# Substitutions in a minibinder against a Microbacterium aminotransferase

Target, a class IV aminotransferase from an unclassified Microbacterium (possibly a single domain): LDRWRTAVRRAAAAVSRAGVLRDGEIASIKFAMTRGDELDHAGPTGWVLGFAGADPSAVRAAGVAAVVLDRGYRHDVMHTAPWLLQGAKSLAYAVNQAALREAARRGADDVVFVSADGFVLEGPRSTLIARIDDTLVTPPPEFGVLPGTTQGDVFAGLADRRTAIVPVTREDLRRADALWLCSSTRGAVPVRALDGAALAIDHELTARMNAVLDARED

Starting binder, 69 residues: MRLEIDIFISSKGRTVVIVQLFSDDEPKRPLETVYLYFDLGGDDVDDKIDRMVDEIFANAERLLAEYAN

Computed backbone of the complex, before any changes:
């Protein structure tokens, strides 16, 4: 273990020197070792990249601050005006980018959309999962949200937990024990704050969700 | 058994460490995961790193001992 301690110390010192990391960059250092045998390690792997999408492990651990924004449609618009969803496809991209800029203006990292009639939908690039009491819940696809393959993989991989696809209201967000925004690029990212109100991060469950997701990439 | 240590250091010194112990039987599913948080920003970075390394390896040794059977 002494050789590993020295290697970790050297790598951390190297990336912590002034001027090595620019604002928004994250250094990643990874080690692996076997018990009782000759130690194998990948060696320090340091890479530095800008905000978001560079390395999801840090954002998965630290979480994001999100704001709630009104999507502008009722939850049932897919049934009452289905032509709006087709015609809004290119506007959905623009709306999503504008929403992310509004979150940044408010000092936040991400967005949770709610319908005009008060139902949680999705984020601009993610599916919402909430833990309420002992159940993991996510909004139903009939609210016009994209079916989340990442969210679906999380639910399938947590067979020991109760899961449900049910309407989630704004009040449910306020009383949720934990929130996640799930996407293929970042996996399961906990929400550490919603509209400025702090939320607890369920670190153990977050790690389990991401272990399920990382295993599927093979 | 295999131990993995992943360390993420931001430009401001906020640091997250993930220590995971894996069994040989299920190499992609950890037996236990420990999250550790540190602040390497500001002065005395070398001392902060030394304390971080000590805590990381204290947890690594605990995990190895706990699952020795």
């Amino acid at each position: 273990l002494d050789r590993w301690r020295t290697a970790v110390r050297r790598a951390a010192a190297a990336v912590s020197r002034a001027g090595v990391l620019r604002d928004g960059e994250i250094a990643s250092i990874k080690f692996a070792m076997t018990r009782g045998d000759e130690l194998d390690h990948a060696g320090p792997t340091g890479w530095v990249l800008g905000f978001a999408g560079a390395d999801p492990s840090a954002v998965r651990a630290a979480g994001v601050a999100a704001v709630v924004l009104d999507r502008g449609y009722r939850h049932d618009v897919m049934h009452t005006a289905p032509w709006l969803l087709q015609g809004a496809k290119s506007l959905a991209y623009a709306v999503n980018q504008a929403a992310l800029r509004e979150a940044a203006r408010r000092g936040a990292d991400d967005v949770v959309f709610v319908s005009a009639d008060g139902f949680v939908l999705e984020g601009p690039r993610s599916t919402l999962i909430a833990r309420i009491d002992d159940t993991l819940v996510t909004p139903p696809p009939e609210f016009g949200v994209l079916p989340g393959t990442t969210q679906g993989d999380v639910f399938a991989g947590l067979a020991d937990r109760r899961t449900a696809i049910v309407p989630v209201t704004r009040e449910d967000l306020r009383r949720a024990d934990a929130l996640w925004l799930c996407s293929s690029t970042r996996g399961a990212v906990p929400v550490r704050a919603l509209d400025g109100a702090a939320l607890a991060i369920d670190h153990e469950l977050t790690a389990r969700m991401n272990a399920v997701l990382d295993a599927r990439e093979d | 058994m295999r131990l993995e240590i992943d360390i993420f250091i931001s430009s401001k010194g906020r640091t997250v460490v993930i220590v995971q112990l894996f069994s040989d039987d299920e190499p992609k599913r950890p037996l236990e995961t420990v999250y550790l948080y540190f602040d390497l920003g500001g002065d005395d970075v070398d001392d902060k790193i030394d304390r971080m390394v000590d805590e990381i390896f204290a947890n690594a040794e605990r995990l190895l001992a706990e699952y020795a059977n």

The binder's first strand paired with the target strand spanning Ala27 to Met33, while its helix lay against the target helix carrying Arg5, Val8 and Arg9. All structures and binding effects here were computed, not measured in a laboratory. Each variant was made from, and compared with, the running best.

## L3K/K28I

Predicted binding was essentially unaffected by L3K/K28I. Like leucine, binder Lys3 hydrogen-bonded through its backbone to target Met33 and packed against it. Binder Ile28 gained contacts with target Ala98, Arg101 and Glu102, without net benefit.

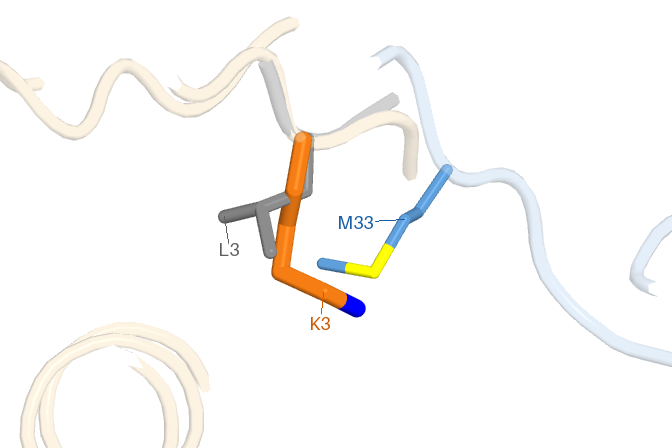
L3K beside target Met33, with the old side chain gray, the new one orange and target residues blue. Only one of the repeated predictions is pictured each time, with dashes for its possible hydrogen bonds; the discussion ignores those that don't recur across predictions.

## I49F/F57L

I49F/F57L weakened predicted binding. Binder Ile49 had rested on target Arg9, Ala12 and Ala13, and Phe57 on target Leu1, Trp4, Arg5 and Val8. The variant could not be placed reliably, so crowding at 49 and lost coverage at 57 remained conjectures.

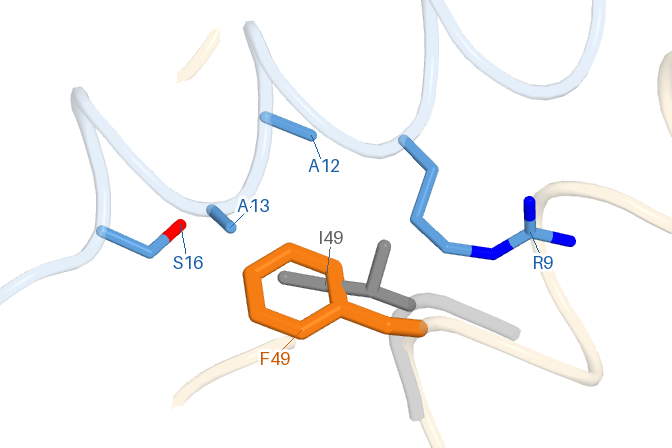
I49F on the earlier pose, near target Arg9, Ala12, Ala13 and Ser16.

## S11D/F57M

With S11D/F57M, the binder was expected to bind about equally well. Binder Asp11 kept serine's hydrogen bonds to target Gly24 and Glu25, but left Leu21 for the like-charged Asp23. Binder Met57 retained phenylalanine's contacts except target Val8, suggesting that a long, flexible side chain could serve there.

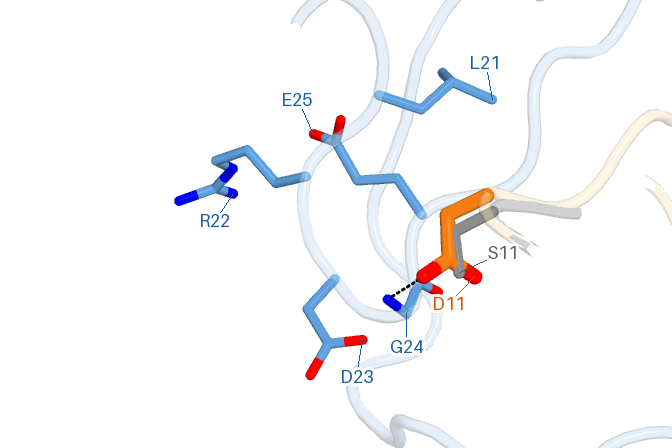
S11D beside target residues Leu21 to Glu25.

## M1Q/D6E/K28H

In the M1Q/D6E/K28H variant, the modelled hold on the target was stronger. The pose shifted, and binder Glu6, longer than aspartate, packed against target Lys30 and formed a salt bridge with Arg208. Binder Gln1 lost the backbone bond to target Arg35, and His28 only grazed target Glu204. Added reach at 6 may have helped, but was not isolated. This variant became the running best.

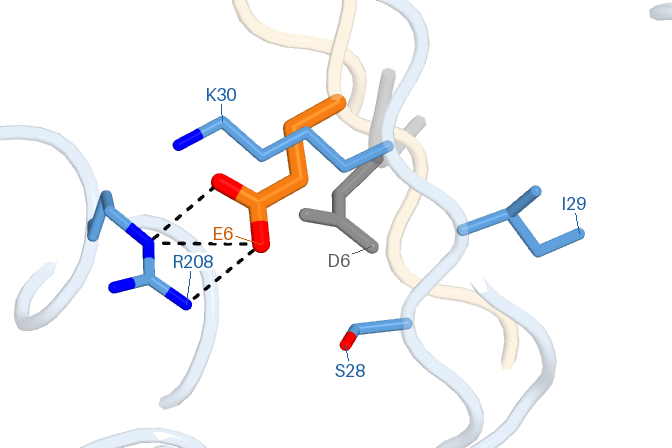
D6E with target Ser28, Ile29, Lys30 and Arg208.

## I9F/F57V

The prediction for I9F/F57V was a loss in affinity, with no dependable pose. Binder Ile9 had fitted against target Ala12 and Val15 while its backbone paired with Ala27. A ring there may have been too bulky, or valine too short to replace binder Phe57.

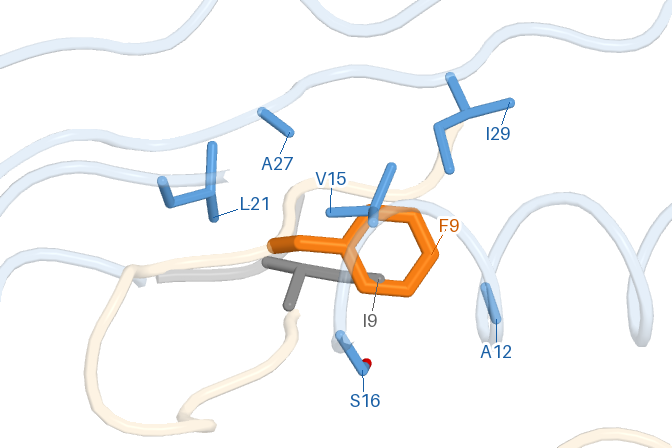
I9F on the earlier pose, among target Ala12, Val15, Ser16, Leu21, Ala27 and Ile29.

## F8Y/K12V

The F8Y/K12V variant was computed to bind less strongly than the running best. In a shifted pose, binder Tyr8 kept target Ile26 and Ser28 but exchanged Ala211 and Val212 for Lys30 and Ala58. Binder Val12 lost lysine's contact with target Glu217. Salt bridges to target Lys30 and Arg208 also disappeared, possibly contributing.

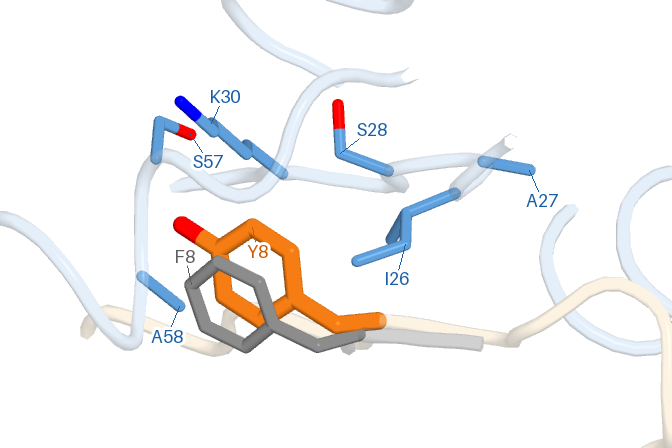
F8Y near target Ile26, Ser28, Lys30 and Ala58.

## I9V/S11V/I56L

Predicted binding suffered with I9V/S11V/I56L, and no reliable complex emerged. Valine shortened the binder side chain facing target Ala12 and Val15 and removed the hydroxyl at 11, beside target Gly24. Binder Ile56 had only brushed target Val8, making the other substitutions likelier causes.

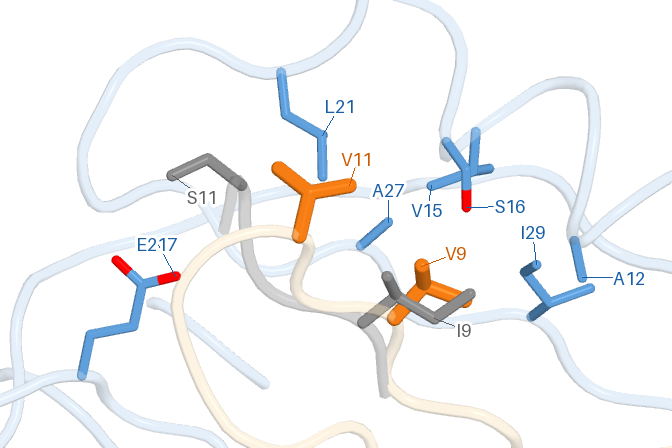
I9V and S11V on the earlier pose, near target Ala12, Val15, Leu21 and Ala27.

## S10T/R14Y

S10T/R14Y strengthened predicted binding. Binder Ser10 and Arg14 had engaged the target stretch from Ala215 to Asp218. After a shift in pose, Tyr14 packed against target Ala62 and Arg192, while Thr10 lightly touched the same area. Binder Phe8 gained target Ala58 and Ala61. This new packing apparently outweighed lost salt bridges to target Arg208 and Asp218, and the variant became the running best.

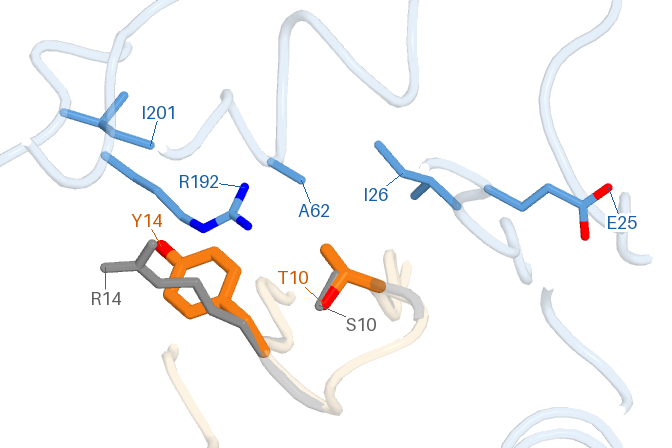
R14Y and S10T with target Glu25, Ile26, Ala62, Arg192 and Ile201.

## I5H/E6K/A65L

With I5H/E6K/A65L, binding was expected to stay about the same. Binder His5 preserved isoleucine's backbone bond and packing with target Phe31. Binder Lys6 largely gave up glutamate's contact with target Lys30, and position 65 stayed outside the interface. The strand pairing seemed to tolerate these side chains.

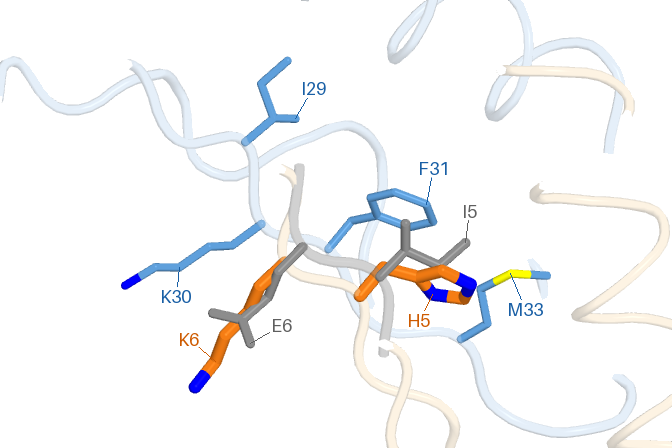
I5H and E6K opposite target Ile29, Lys30, Phe31 and Met33.

## Q1M/T10S/Q20E

In the Q1M/T10S/Q20E variant, the modelled hold was far weaker. Binder Met1 kept the backbone bond to target Arg35 but lost glutamine's additional hydrogen bond. Binder Ser10 no longer reached target Ala62 or Arg192, and position 20 remained uninvolved. The pose shifted, separating binder Phe8 from target Ala58 and Ala61, and binder Tyr14 from target Arg192, which may explain the loss.

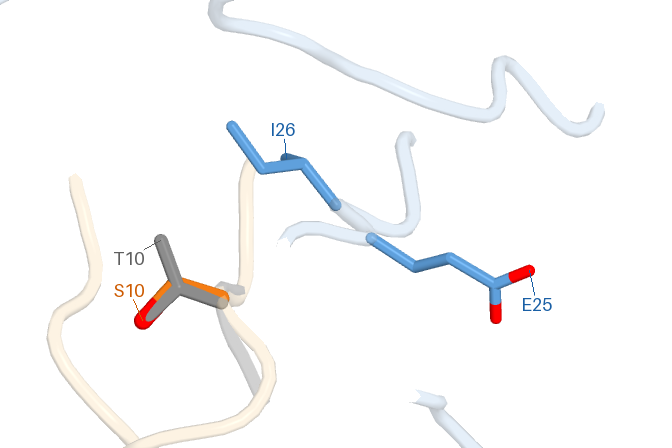
T10S beside target Glu25 and Ile26.

## Y35R/F57W/Y67R

The prediction for Y35R/F57W/Y67R was a large loss in affinity. Binder Arg35 lost tyrosine's packing against target His203. Binder Trp57 retained target Leu1 and Trp4 but not Arg5, Val8 or Phe31, suggesting that the larger ring fitted poorly. Position 67 had no lasting contact in either form.

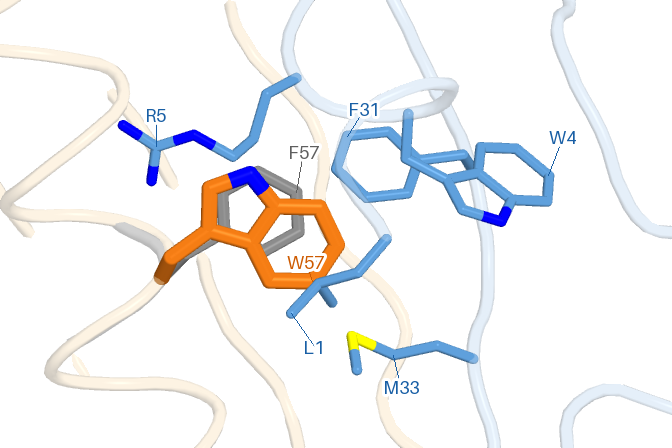
F57W near target Leu1, Trp4, Arg5, Phe31 and Met33.

## R2L/T10V/S11I

The R2L/T10V/S11I variant was computed to bind far less strongly, and its placement was uncertain. Binder Arg2 had packed against target Thr34, while Thr10 and Ser11 lay by target Leu21 and Glu25. Greasy, branched side chains may have suited this partly acidic loop poorly.

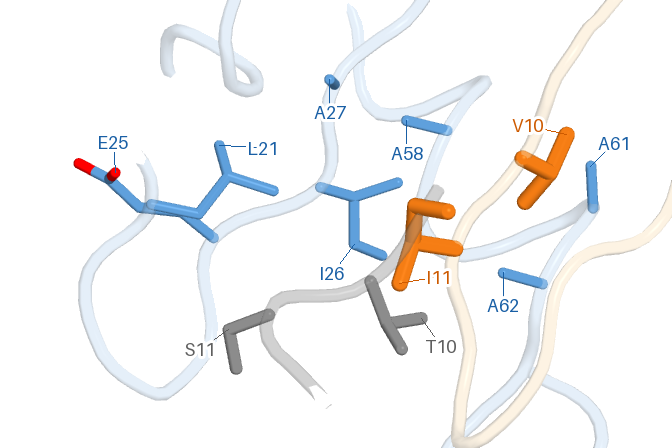
S11I and T10V on the earlier pose, near target Leu21, Glu25, Ile26 and Ala62.

## R2K/T10P/D54N

Predicted binding declined with R2K/T10P/D54N. Binder Lys2 still touched target Thr34, but Asn54 reduced the salt bridge with target Arg5 to a hydrogen bond. Binder Pro10 lost touch with target Ala62 and Arg192, and Phe8 left target Ala58 and Ala61. Proline, lacking a backbone NH, may have distorted the strand.

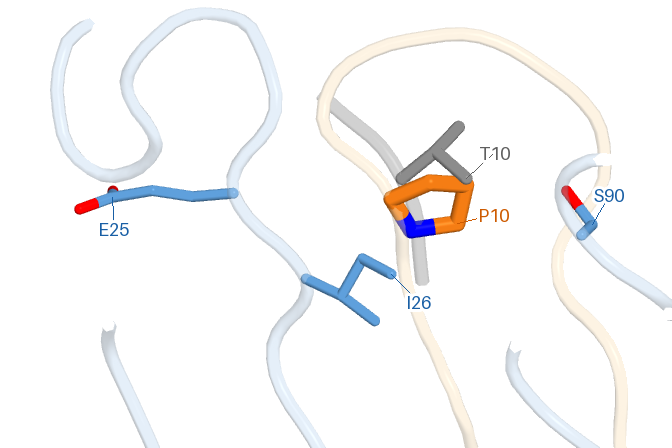
T10P near target Glu25, Ile26 and Ser90.

## Y37D/L63M

Y37D/L63M improved predicted binding. Binder Asp37 kept tyrosine's hydrogen bond to target His203 and also packed against it, whereas position 63 stayed clear of the target. Binder Val16 gained target His203, and binder Tyr14 gained target Ile201. The shorter side chain plausibly let the sheet settle closer. This variant became the running best.

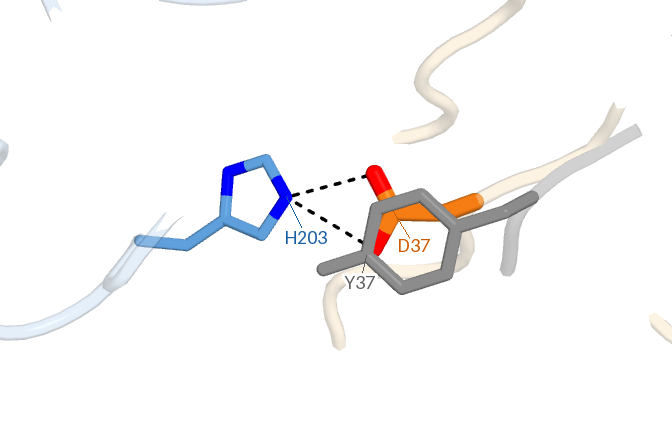
Y37D beside target His203.

## I7K/F8N/D46A

With I7K/F8N/D46A, the binder was expected to bind far worse, and no trustworthy pose resulted. Binder Ile7 had paired with target Ile29, Phe8 had covered target Ile26, Ser28, Ala58 and Ala61, and Asp46 had bridged to target Arg9. Polar replacements mid-strand probably hurt, although the lost charge could also have contributed.

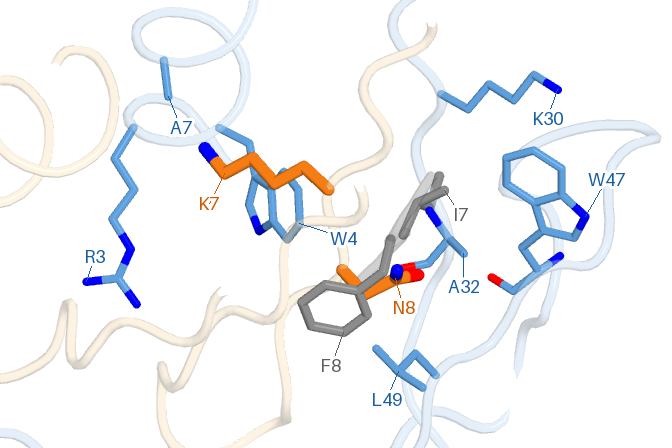
F8N and I7K with target residues including Trp4, Lys30, Ala32 and Trp47.

## T10S/Y35N

In the T10S/Y35N variant, the modelled hold was much weaker. Binder Asn35 lost tyrosine's packing against target His203 and Glu204. With serine at 10, both that residue and binder Tyr14 lost target Ala62 and Arg192. Threonine's methyl may have steadied this region, although T10S was never tested alone.

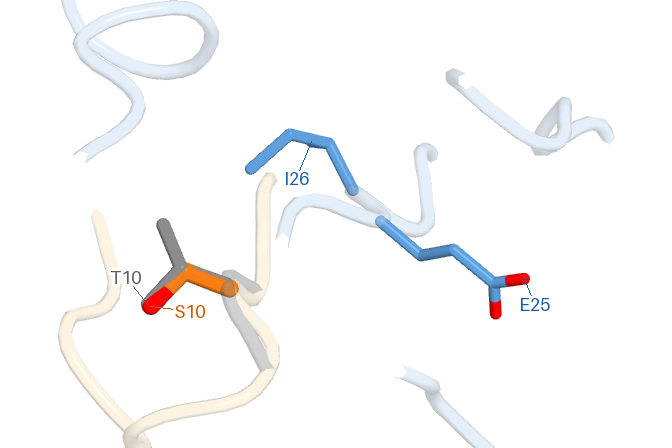
T10S next to target Glu25 and Ile26.

## Q1M/Y14D

The prediction for Q1M/Y14D was a steep drop in affinity. Binder Asp14 abandoned target Ala62, Arg192 and Ile201, merely skimming Lys89 and Tyr93. Binder Met1 kept only the backbone bond to target Arg35. Binder Phe8 and Val16 also lost contacts, suggesting that the tyrosine ring had supported its neighbors.

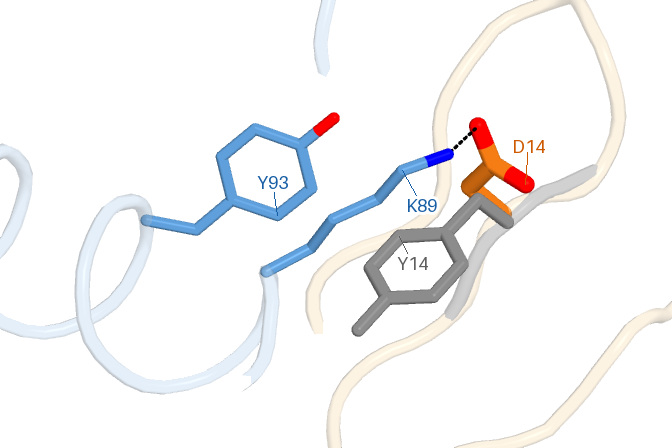
Y14D near target Lys89 and Tyr93.

## L3V/E4K/D50L

The L3V/E4K/D50L variant was computed to bind more strongly than the running best. Binder Val3 kept the backbone bond to target Met33 but ceded packing there to Ile5. Binder Lys4 lost the salt bridge to target Lys30, and Leu50 replaced the one to target Arg9 with packing. Binder Gln1 lost its hydrogen bonds to target Arg35. The contacts did not clearly explain the gain, but the variant became the running best.

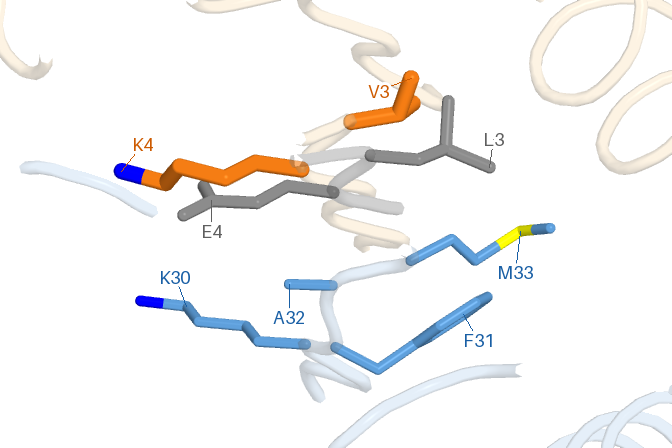
L3V and E4K opposite target Lys30, Phe31, Ala32 and Met33.

## The final design

The overall best combined M1Q/D6E/K28H, S10T/R14Y, Y37D/L63M and L3V/E4K/D50L. It had a confidently modelled interface and was predicted to bind far better than the starting design.

Final binder: QRVKIEIFITSKGYTVVIVQLFSDDEPHRPLETVYLDFDLGGDDVDDKILRMVDEIFANAERMLAEYAN

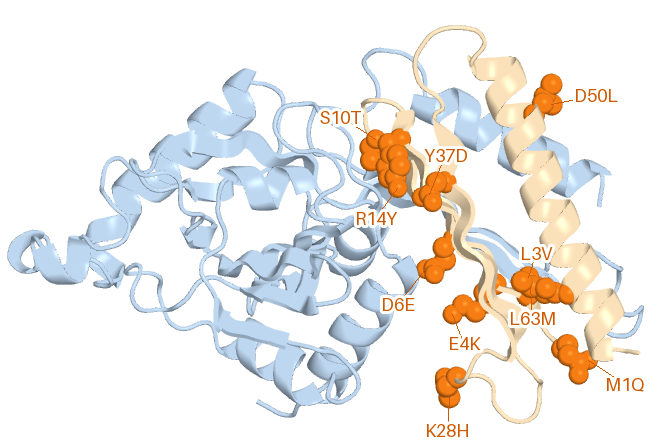
The final complex, with the target pale blue, the binder pale orange and side chains that differ from the start as orange spheres.

## What the target favored

The predictions favored a strand whose backbone at binder positions 3, 5, 7 and 9 paired with target Met33, Phe31, Ile29 and Ala27. Positions 3 to 6 accepted varied side chains. Further along, the best designs kept hydrophobic Ile7, Phe8 and Ile9, followed by small, polar Thr10 and Ser11.

On the binder's sheet, they favored Tyr14 against target Ala62, Arg192 and Ile201, with Tyr35 and a short, polar Asp37 at target His203. On its helix, they favored Ile49 and Leu50 around target Arg9, acidic Asp54 at target Arg5, and Phe57, or possibly methionine, beside target Trp4.

Changes to avoid included removing the ring at 14 or 35, resizing Ile9, making 7 and 8 polar, replacing Thr10, and placing branched hydrophobic residues at 11 or leucine, valine or tryptophan at 57. Because every variant combined substitutions, these preferences remained inferences.